# A computed interface between an 85-residue minibinder and the repressor AseR

## The target and its site

The target was AseR, a bacterial transcriptional repressor of the helix-turn-helix type, a class of proteins that bind DNA. The sequence used may be one domain of it.

Target sequence: MRTTGNNFSLEGGLKALAEPTRLTILALLSKYDQLCVGQLVDALGLPQAGVSQHLRVLRYQGIVKVEREGQWAYYGIVPDRVNQITKKVQDIIKGDCQISKEIIRSLETSTIKHPRHSSENRK

The binder was a small helical protein, and its starting sequence served as the first parent sequence.

Starting binder sequence: MTLKEMYEAMENMTSKEIVKFLKENADSVSEHKGEIIKYAKEEGYSEDDAKEAIELALYGKPNEDQAMFIAGLFLEALMEYVYEN

This is the structural model for those sequences.
């Protein structure tokens, strides 16, 4: 499920979150607001290349932002983007997501034997 | 060495290892200086900081904070290069 093919798709956001180290980075940034790469290197025990790669994945999905002060780079969470991702998932689960009429029609014209009686049973 | 090969070589390095690698490959870094500066600028570094990072890496003796700065600039610039190319 993609929003017009830009860097901020739901799929891209979910893929960026689906990694234990990146989730740990987000937990640290949530607790301490902003951290530089060196603090994350020290906390995670990873080489800088690994930390920088994880931060790039998060940054290019809009989940974190960088603020530069001289030669220092400070990373922080982008709350609106995180809320957007979680809201889109919740919308799907609550049945508030629009499904294309073609997909619904394909399901409703299916010839598969023994379907469950009604989609209302899922609610 | 291409910029992509340079990034791939740095993939699992610490900041100190990256600075050593850049110094050992100074000719390749110098050959690609313009592109490194271009992509560092796209990542939000000033042109002066990008030039300083290159000079410190190739010809300086960076301390730990400077090594972290150099490594970050190169990693971010080269990751952006690979993404676009």
């Amino acid at each position: 499920m993609r929003t017009t093919g830009n860097n901020f798709s739901l799929e891209g956001g979910l893929k960026a979150l689906a990694e234990p180290t990146r989730l740990t980075i987000l937990a640290l940034l949530s607790k301490y607001d902003q951290l530089c790469v060196g603090q994350l290197v020290d906390a995670l025990g990873l080489p800088q290349a690994g930390v920088s790669q994880h931060l790039r994945v998060l940054r290019y999905q809009g989940i974190v932002k960088v603020e530069r002060e001289g030669q220092w780079a400070y990373y922080g969470i982008v709350p609106d983007r995180v809320n957007q991702i979680t809201k889109k998932v919740q919308d799907i689960i609550k049945g508030d997501c629009q499904i294309s009429k073609e997909i619904i029609r394909s399901l409703e014209t299916s010839t598969i034997k023994h379907p469950r009686h009604s989609s209302e049973n899922r609610k | 060495m291409t910029l992509k090969e340079m990034y791939e070589a740095m993939e699992n390095m610490t900041s100190k290892e990256i600075v050593k690698f850049l110094k050992e490959n100074a000719d390749s870094v110098s050959e690609h200086k313009g592109e490194i500066i271009k992509y560092a600028k796209e990542e939000g570094y000033s042109e002066d900081d990008a030039k300083e990072a290159i000079e410190l890496a190739l010809y300086g003796k960076p301390n730990e904070d400077q090594a972290m700065f150099i490594a970050g600039l190169f990693l971010e610039a080269l990751m952006e290069y690979v993404y676009e190319n």

Every structure and every effect on binding described here is a model's reasonable estimate, not a laboratory measurement.

The modelled site combined a helical surface around the target's Gln48, Ala49 and Ser52 with a positively charged patch formed by its Arg56, Arg59 and Arg68. The target's Gln71 and Trp72 lay at another edge. In the starting model, binder helix 4 crossed much of this surface, helix 2 supplied Glu43 to the arginines, and the loop at Met13 and Thr14 met the target's Pro47 and Ala49.

Each variant was built from the current parent sequence and replaced it only if predicted to bind better.

## Helix 4 over Gln48

The first variant combined Met68 to Tyr with Tyr83 to Asp, both in binder helix 4. Met68 made a backbone hydrogen bond to the target's Gln48, and Tyr83 lightly touched Arg56. The interaction made by this variant was predicted to keep the strength of the parent sequence, which stayed in place. Tyr68 kept the backbone bond and packed against Gly38 and Gln48, while Asp83 formed a salt bridge with Arg56. Contacts lost by Met13, Thr14 and Leu75 may have offset these additions.

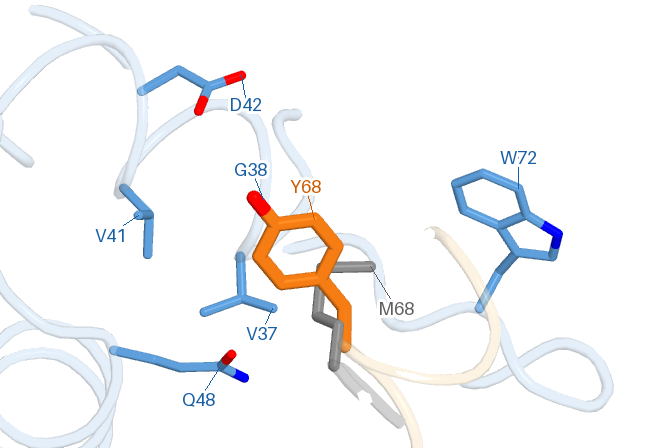
Met68 to Tyr in the binder, with the old side chain gray, the new one orange and target residues including Gly38, Asp42 and Gln48 blue. Dashes in these pictures mark polar contacts in a single prediction; only those that persist from model to model count as bonds in the text.

The next variant carried Glu52 to Arg, Met68 to Leu and Glu76 to Arg. Glu52, in helix 3, hydrogen-bonded to the target's Gln71, Met68 held its backbone bond to Gln48, and Glu76 formed a salt bridge with Arg68. Edited this way, the binder was expected to bind far less strongly. The model gave no reliable pose. Placing a positive charge at position 76 near Arg68 was probably unhelpful, but the three effects cannot be separated.

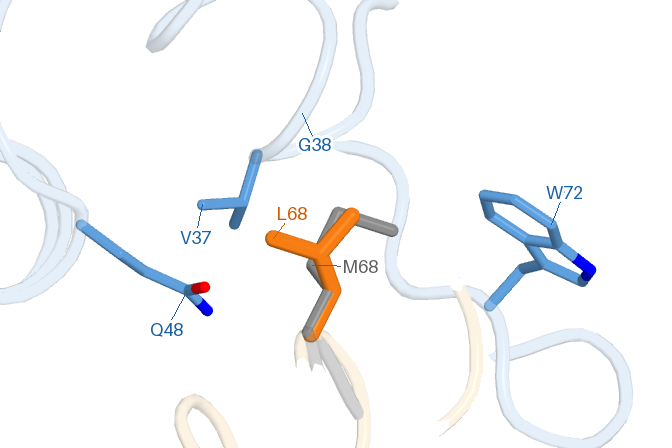
Met68 to Leu, laid onto the earlier design's pose, near the target's Val37, Gly38, Gln48 and Trp72.

Gly44 to Leu, Phe69 to Leu and Ala71 to Ser were then combined. Gly44, in a loop, lightly touched the target's Arg68; in helix 4, Phe69 packed against Gln71 and Ala71 grazed Gln48. In silico, this combination should greatly lower affinity for the target. No trustworthy placement emerged, so the contacts could not show which substitution was responsible.

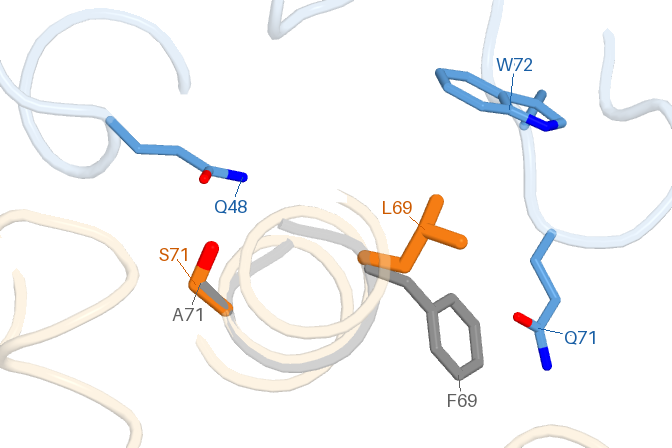
Phe69 to Leu and Ala71 to Ser, laid onto the earlier design's pose, near the target's Gln48, Gln71 and Trp72.

Met13 to Leu, Ser15 to Phe and Met68 to Tyr followed. Met13 paired backbone to backbone with the target's Ala49, Ser15 made slight contact with Gln48 at the start of helix 2, and Met68 bonded to Gln48 through its backbone. The variant was evaluated for its effect on binding, and the computed call was strongly unfavorable. Its pose was unreliable. Since Tyr68 had been tolerated alongside Asp83, suspicion falls more on the other two substitutions, though neither was tested alone.

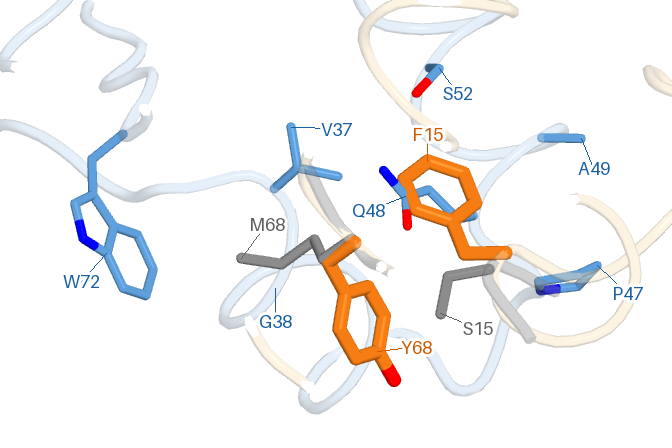
Met68 to Tyr and Ser15 to Phe, laid onto the earlier design's pose, near the target's Pro47, Gln48 and Ala49.

## The Thr14 loop, Leu75 and Glu43

Thr14 to Ile was paired with Leu75 to Met. Thr14 packed against the target's Pro47, and Leu75, in helix 4, packed against Gln48, Ala49 and Ser52. The pair was predicted to be a large loss for binding. The model could not settle the complex, and nothing in the contacts explained why two fairly modest changes should cost so much.

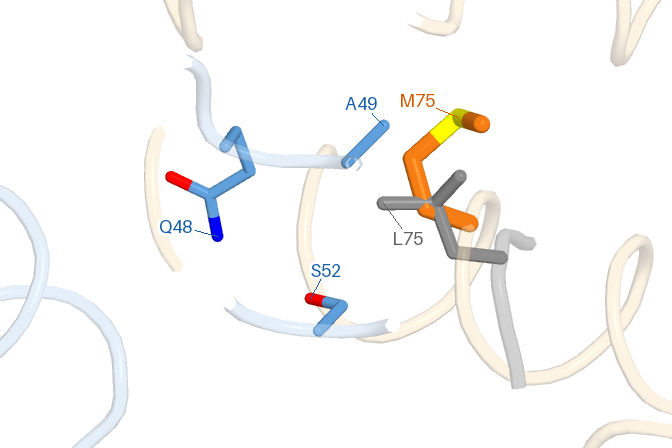
Leu75 to Met beside the target's Gln48, Ala49 and Ser52.

The next variant joined Glu43 to Val with Ala71 to Val. Glu43 formed a salt bridge with the target's Arg59 and a backbone hydrogen bond to Arg68; Ala71 only brushed Gln48. The interaction made by this variant was predicted to lose a great deal of strength against the parent sequence. No dependable pose was available. Valine's inability to replace a negative charge beside Arg59 is a likely contributor.

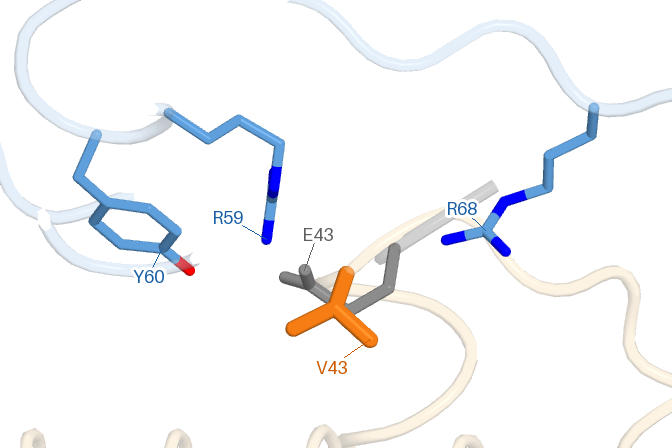
Glu43 to Val beside the target's Arg59, Tyr60 and Arg68.

## Helix 1 and the Tyr45 loop

Glu11 to Val and Tyr45 to Trp came together. Glu11, in helix 1, made slight contact with the target's Ala49 and Gly50, while loop residue Tyr45 both packed against Arg68 and hydrogen-bonded to it. Edited this way, the binder was expected to bind less strongly, by a plain but not drastic margin. Val11 kept the same slight contacts. Trp45 packed against Arg68 and Gln71 but lost the hydrogen bond, a probable part of the cost because tryptophan lacks tyrosine's hydroxyl.

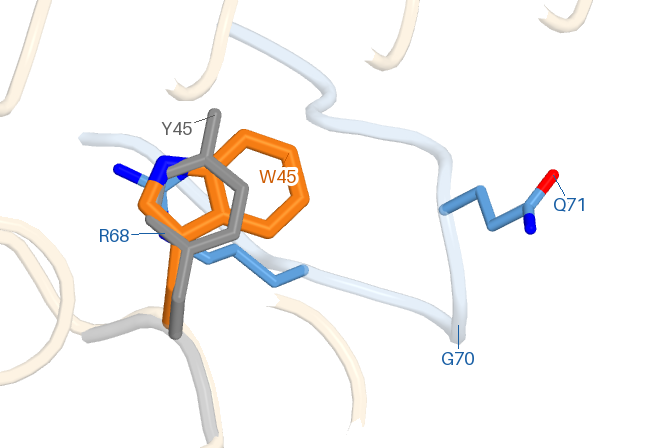
Tyr45 to Trp beside the target's Arg68, Gly70 and Gln71.

## Both ends of helix 4

Phe69 to Tyr and Met79 to Tyr were introduced together. Phe69 packed against the target's Gln71, and Met79 against Ser52, Gln53 and Arg56. In silico, the pair should greatly lower affinity for the target. Without a reliable pose, the damage could not be assigned to either position.

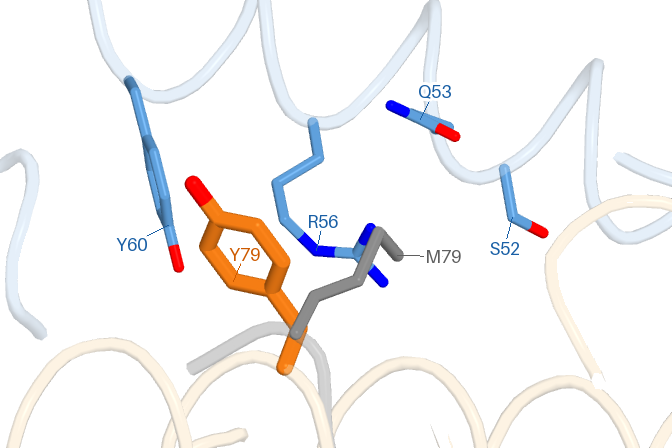
Met79 to Tyr beside the target's Ser52, Gln53, Arg56 and Tyr60.

Glu64 to Lys was next combined with Met68 to Tyr. Glu64 had no steady target contact, and Met68 offered its backbone bond to Gln48. The variant was evaluated for its effect on binding, and the computed call was favorable, so it became the new parent sequence. Tyr68 packed against the target's Gly38 and Val41, hydrogen-bonded to Asp42 and retained the backbone bond; Lys64 came near Asp42, and Ser15 now packed against Gln48. A positive charge near Asp42 plausibly helped, but Lys64 was not tested alone.

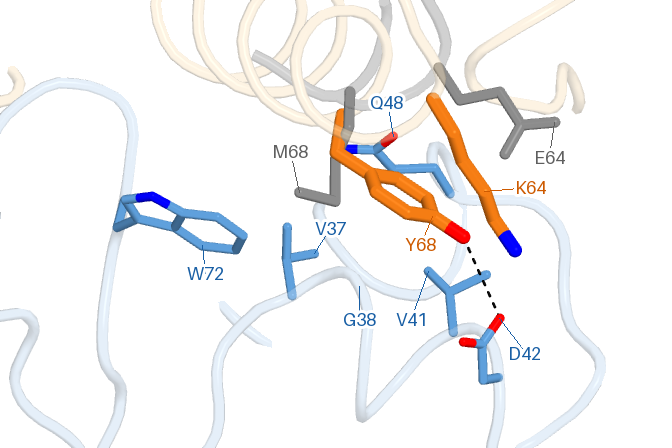
Met68 to Tyr and Glu64 to Lys near the target's Gly38, Val41, Asp42 and Gln48.

## Helix 2 and the arginine patch

In the new parent sequence, Glu43 formed salt bridges with the target's Arg56 and Arg59 besides its backbone bond to Arg68. Glu43 to Lys was tried with Leu56 to Val, Leu56 being a helix 3 residue that grazed Gln71. The pair was predicted to be a large loss for binding. Lys43 kept the backbone bond but set a positive charge close to Arg56 and Arg59, so repulsion is the likely reason. Val56 lost its slight contact, and Glu80 lost a salt bridge with Arg2.

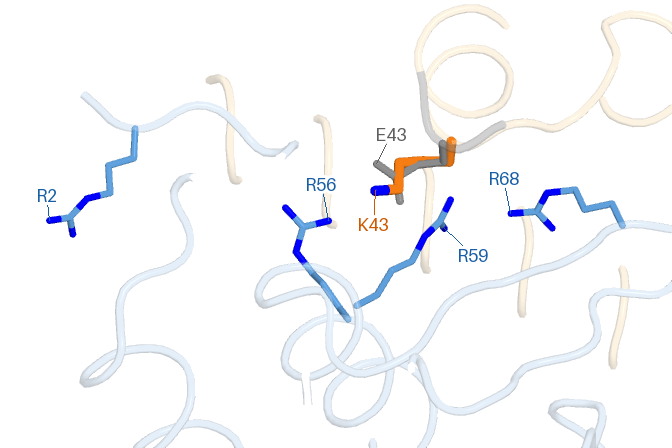
Glu43 to Lys beside the target's Arg2, Arg56, Arg59 and Arg68.

Glu42 to Gln, Glu43 to Leu and Ala71 to Val followed. Glu42 lightly touched the target's Met1 and Arg2, Glu43 held its two salt bridges and backbone bond, and Ala71 grazed Gln48. The interaction made by this variant was predicted to lose a great deal of strength against the parent sequence. Leu43 retained only the backbone bond. Val71 packed against Gln48, yet the contacts of Met13, Thr14 and Ser15 disappeared. Loss of the charge at position 43 probably mattered.

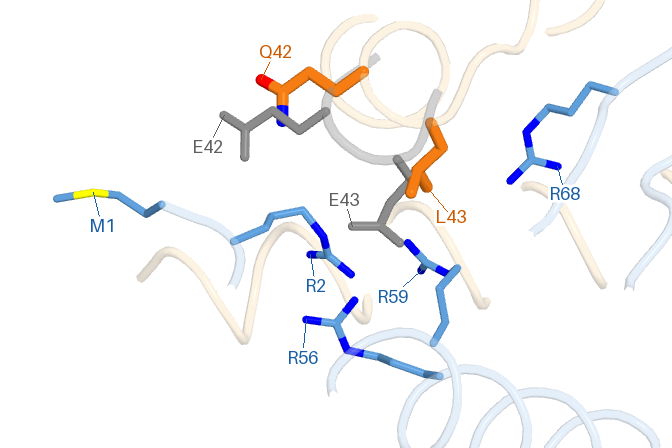
Glu43 to Leu and Glu42 to Gln near the target's Met1, Arg2, Arg56, Arg59 and Arg68.

## Leu75 and Glu76 in helix 4

Leu75 to Gln was joined with Glu76 to Pro. Leu75 packed against the target's Gln48, Ala49 and Ser52, and Glu76 formed salt bridges with Arg59 and Arg68. Edited this way, the binder was expected to bind far less strongly. The model yielded no firm pose. Proline tends to disrupt a helix and also removes the charge, a probable double cost at position 76.

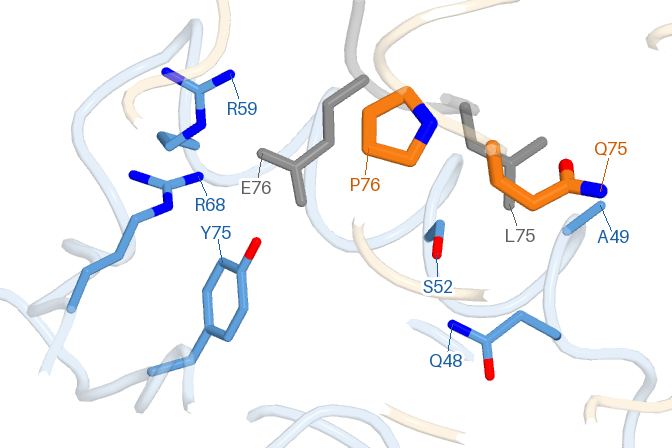
Leu75 to Gln and Glu76 to Pro near the target's Gln48, Ala49, Ser52, Arg59 and Arg68.

## Helix 1 beside Gln53

Met6 to Leu and Glu11 to Ala were paired in helix 1. Met6 had no steady target contact, while Glu11 made a backbone hydrogen bond to the target's Gln53. In silico, the pair should not alter affinity for the target, and the parent sequence was retained. Ala11 lost that bond but grazed Ala49 and Gly50. A hydrogen bond to Tyr60 passed from Tyr83 to Glu80, which may have helped keep the balance.

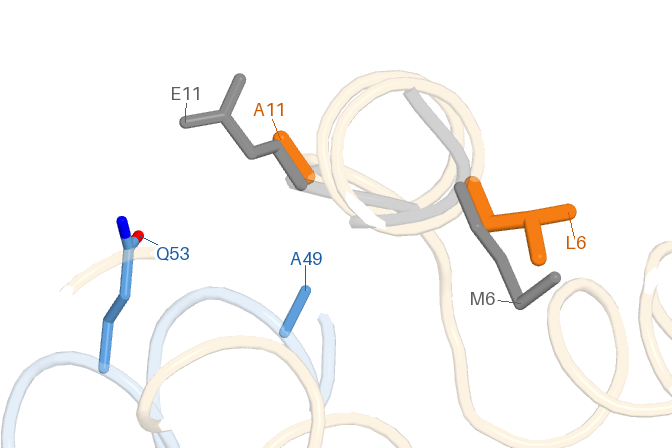
Glu11 to Ala and Met6 to Leu near the target's Ala49 and Gln53.

## Charges and polar contacts around the site

Ser15 to Lys, Glu76 to Lys and Glu80 to Tyr were combined. Ser15 packed against the target's Gln48, Glu76 bridged Arg59 and Arg68, and Glu80 bridged Arg2 and Arg56. The variant was evaluated for its effect on binding, and the computed call was strongly unfavorable. No convincing pose was found. Removing two negative charges from an arginine-rich surface, and reversing one of them, was probably costly.

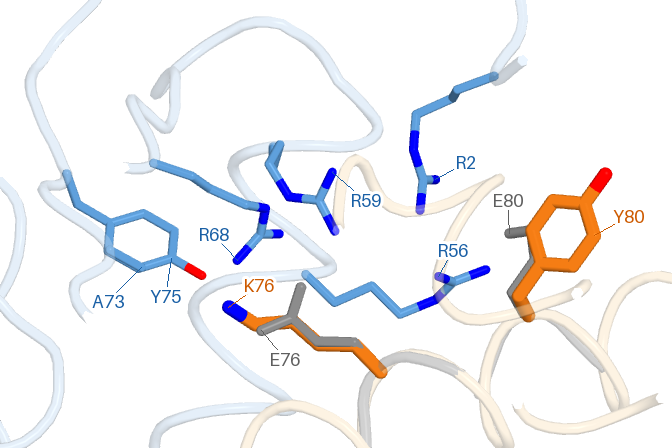
Glu80 to Tyr and Glu76 to Lys, laid onto the earlier design's pose, near the target's Arg2, Arg56, Arg59 and Arg68.

Ser15 to Pro was tried with Leu56 to Ala. Ser15 packed against the target's Gln48, and Leu56 lightly touched Gln71. The pair was predicted to be a large loss for binding. Pro15 merely grazed Gln48 and Ala56 had no steady contact, while Met13, Thr14 and Leu75 also lost interactions. Proline's restricted backbone may have disturbed the adjoining loop.

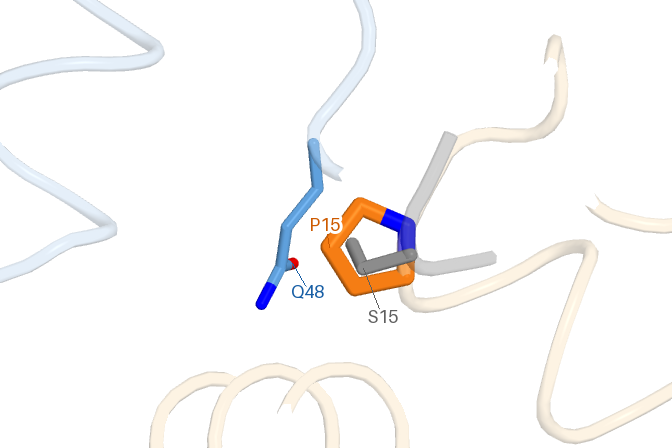
Ser15 to Pro beside the target's Gln48.

Asn12 to His, Gln66 to Ser and Glu76 to Gln came next. Asn12 grazed the target's Pro47 and Ala49, Gln66 grazed Gln71, and Glu76 bridged Arg59 and Arg68. The interaction made by this variant was predicted to lose a great deal of strength against the parent sequence. Gln76 hydrogen-bonded to Arg59 and to the backbone of Ser52, but its neutral side chain could not form salt bridges, a likely weakness. Contacts from Met13 and Thr14 also vanished.

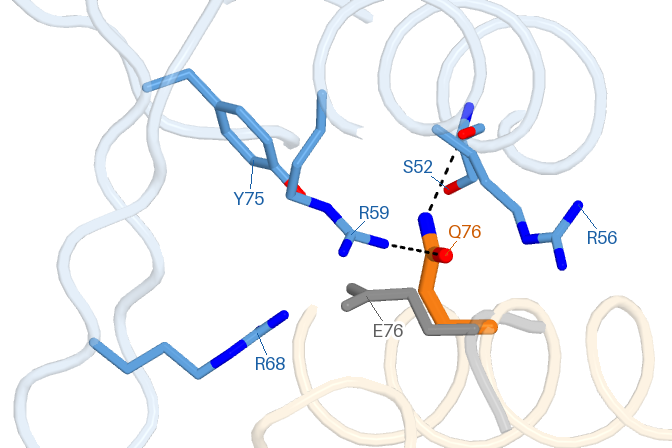
Glu76 to Gln beside the target's Ser52, Arg56, Arg59 and Arg68.

Glu11 to Val, Gln66 to His and Leu75 to Asn were then combined. Glu11 made its backbone bond to the target's Gln53, Gln66 touched Gln71 slightly, and Leu75 packed against Gln48, Ala49 and Ser52. Edited this way, the binder was expected to bind far less strongly. The pose was not dependable. Replacing greasy leucine with polar asparagine may have weakened the packing, though the substitutions were not separated.

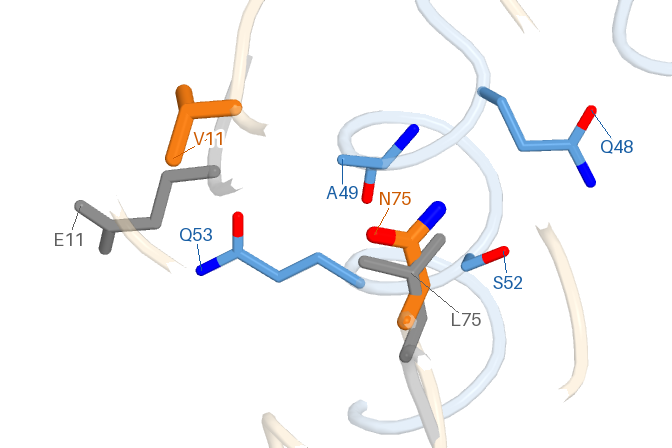
Leu75 to Asn and Glu11 to Val near the target's Gln48, Ala49, Ser52 and Gln53.

## Helix 4 between Trp72 and Val37

Asp65 to Asn, Ala67 to Met and Gly72 to Gln were introduced together. Asp65 packed against the target's Trp72, while Ala67 and Gly72 only grazed Gln48. In silico, this combination should raise affinity for the target, and it was carried forward as the parent sequence. Gln72 packed against Val37 and hydrogen-bonded to Gln48, Ser52 and Tyr75. Asn65 kept its packing, Met67 still made only slight contact, and Met13 gained a backbone bond to Gln48. The polar reach of Gln72, which glycine lacks, is the likeliest reason, though it was not isolated.

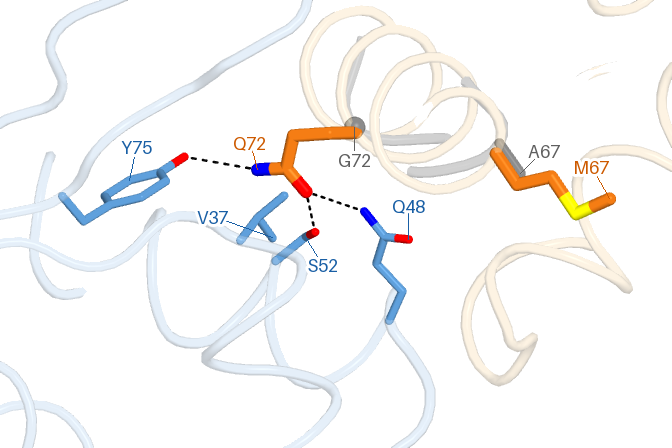
Gly72 to Gln and Ala67 to Met near the target's Val37, Gln48, Ser52 and Tyr75.

## The assembled complex

This last variant was the overall best, predicted to bind far more strongly than the starting design. It differed by Glu64 to Lys, Asp65 to Asn, Ala67 to Met, Met68 to Tyr and Gly72 to Gln. In its confident modelled interface, Lys64 formed a salt bridge with the target's Asp42.

Final binder sequence: MTLKEMYEAMENMTSKEIVKFLKENADSVSEHKGEIIKYAKEEGYSEDDAKEAIELALYGKPNKNQMYFIAQLFLEALMEYVYEN

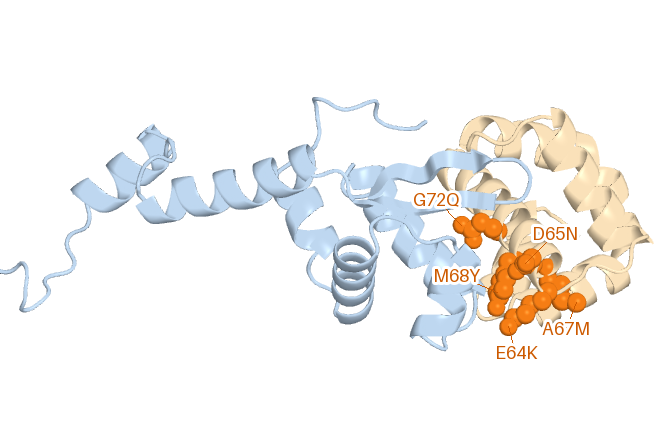
The whole final complex, with the target pale blue, the binder pale orange and the side chains that differ from the start shown as orange spheres.

## What this target wants from a binder

The predictions favor negative charge facing the target's arginines. Binder positions 43 and 76 carried glutamates there, and every variant that replaced either one was predicted to fare far worse, always with other substitutions present. Glu80 appeared to play a similar part, on thinner evidence. Lysine or arginine is best avoided at 43 and 76, and neutral side chains also fared poorly.

Near the target's Asp42, the predictions favor the reverse: lysine at 64 with tyrosine at 68. Tyr68 alone was no guarantee, since its outcome varied with its partners. Glutamine at 72 suits the polar surroundings of Gln48, Ser52 and Tyr75.

Leucine at 75 is the safest choice for packing on Gln48, Ala49 and Ser52, as variants with Met, Gln or Asn there were all predicted to be much weaker. Phe69, Met79 and Ser15 also look worth keeping, although their substitutions were never isolated. Tyrosine at 45 can both pack against Arg68 and hydrogen-bond to it. Position 11 seems more forgiving, at least toward alanine.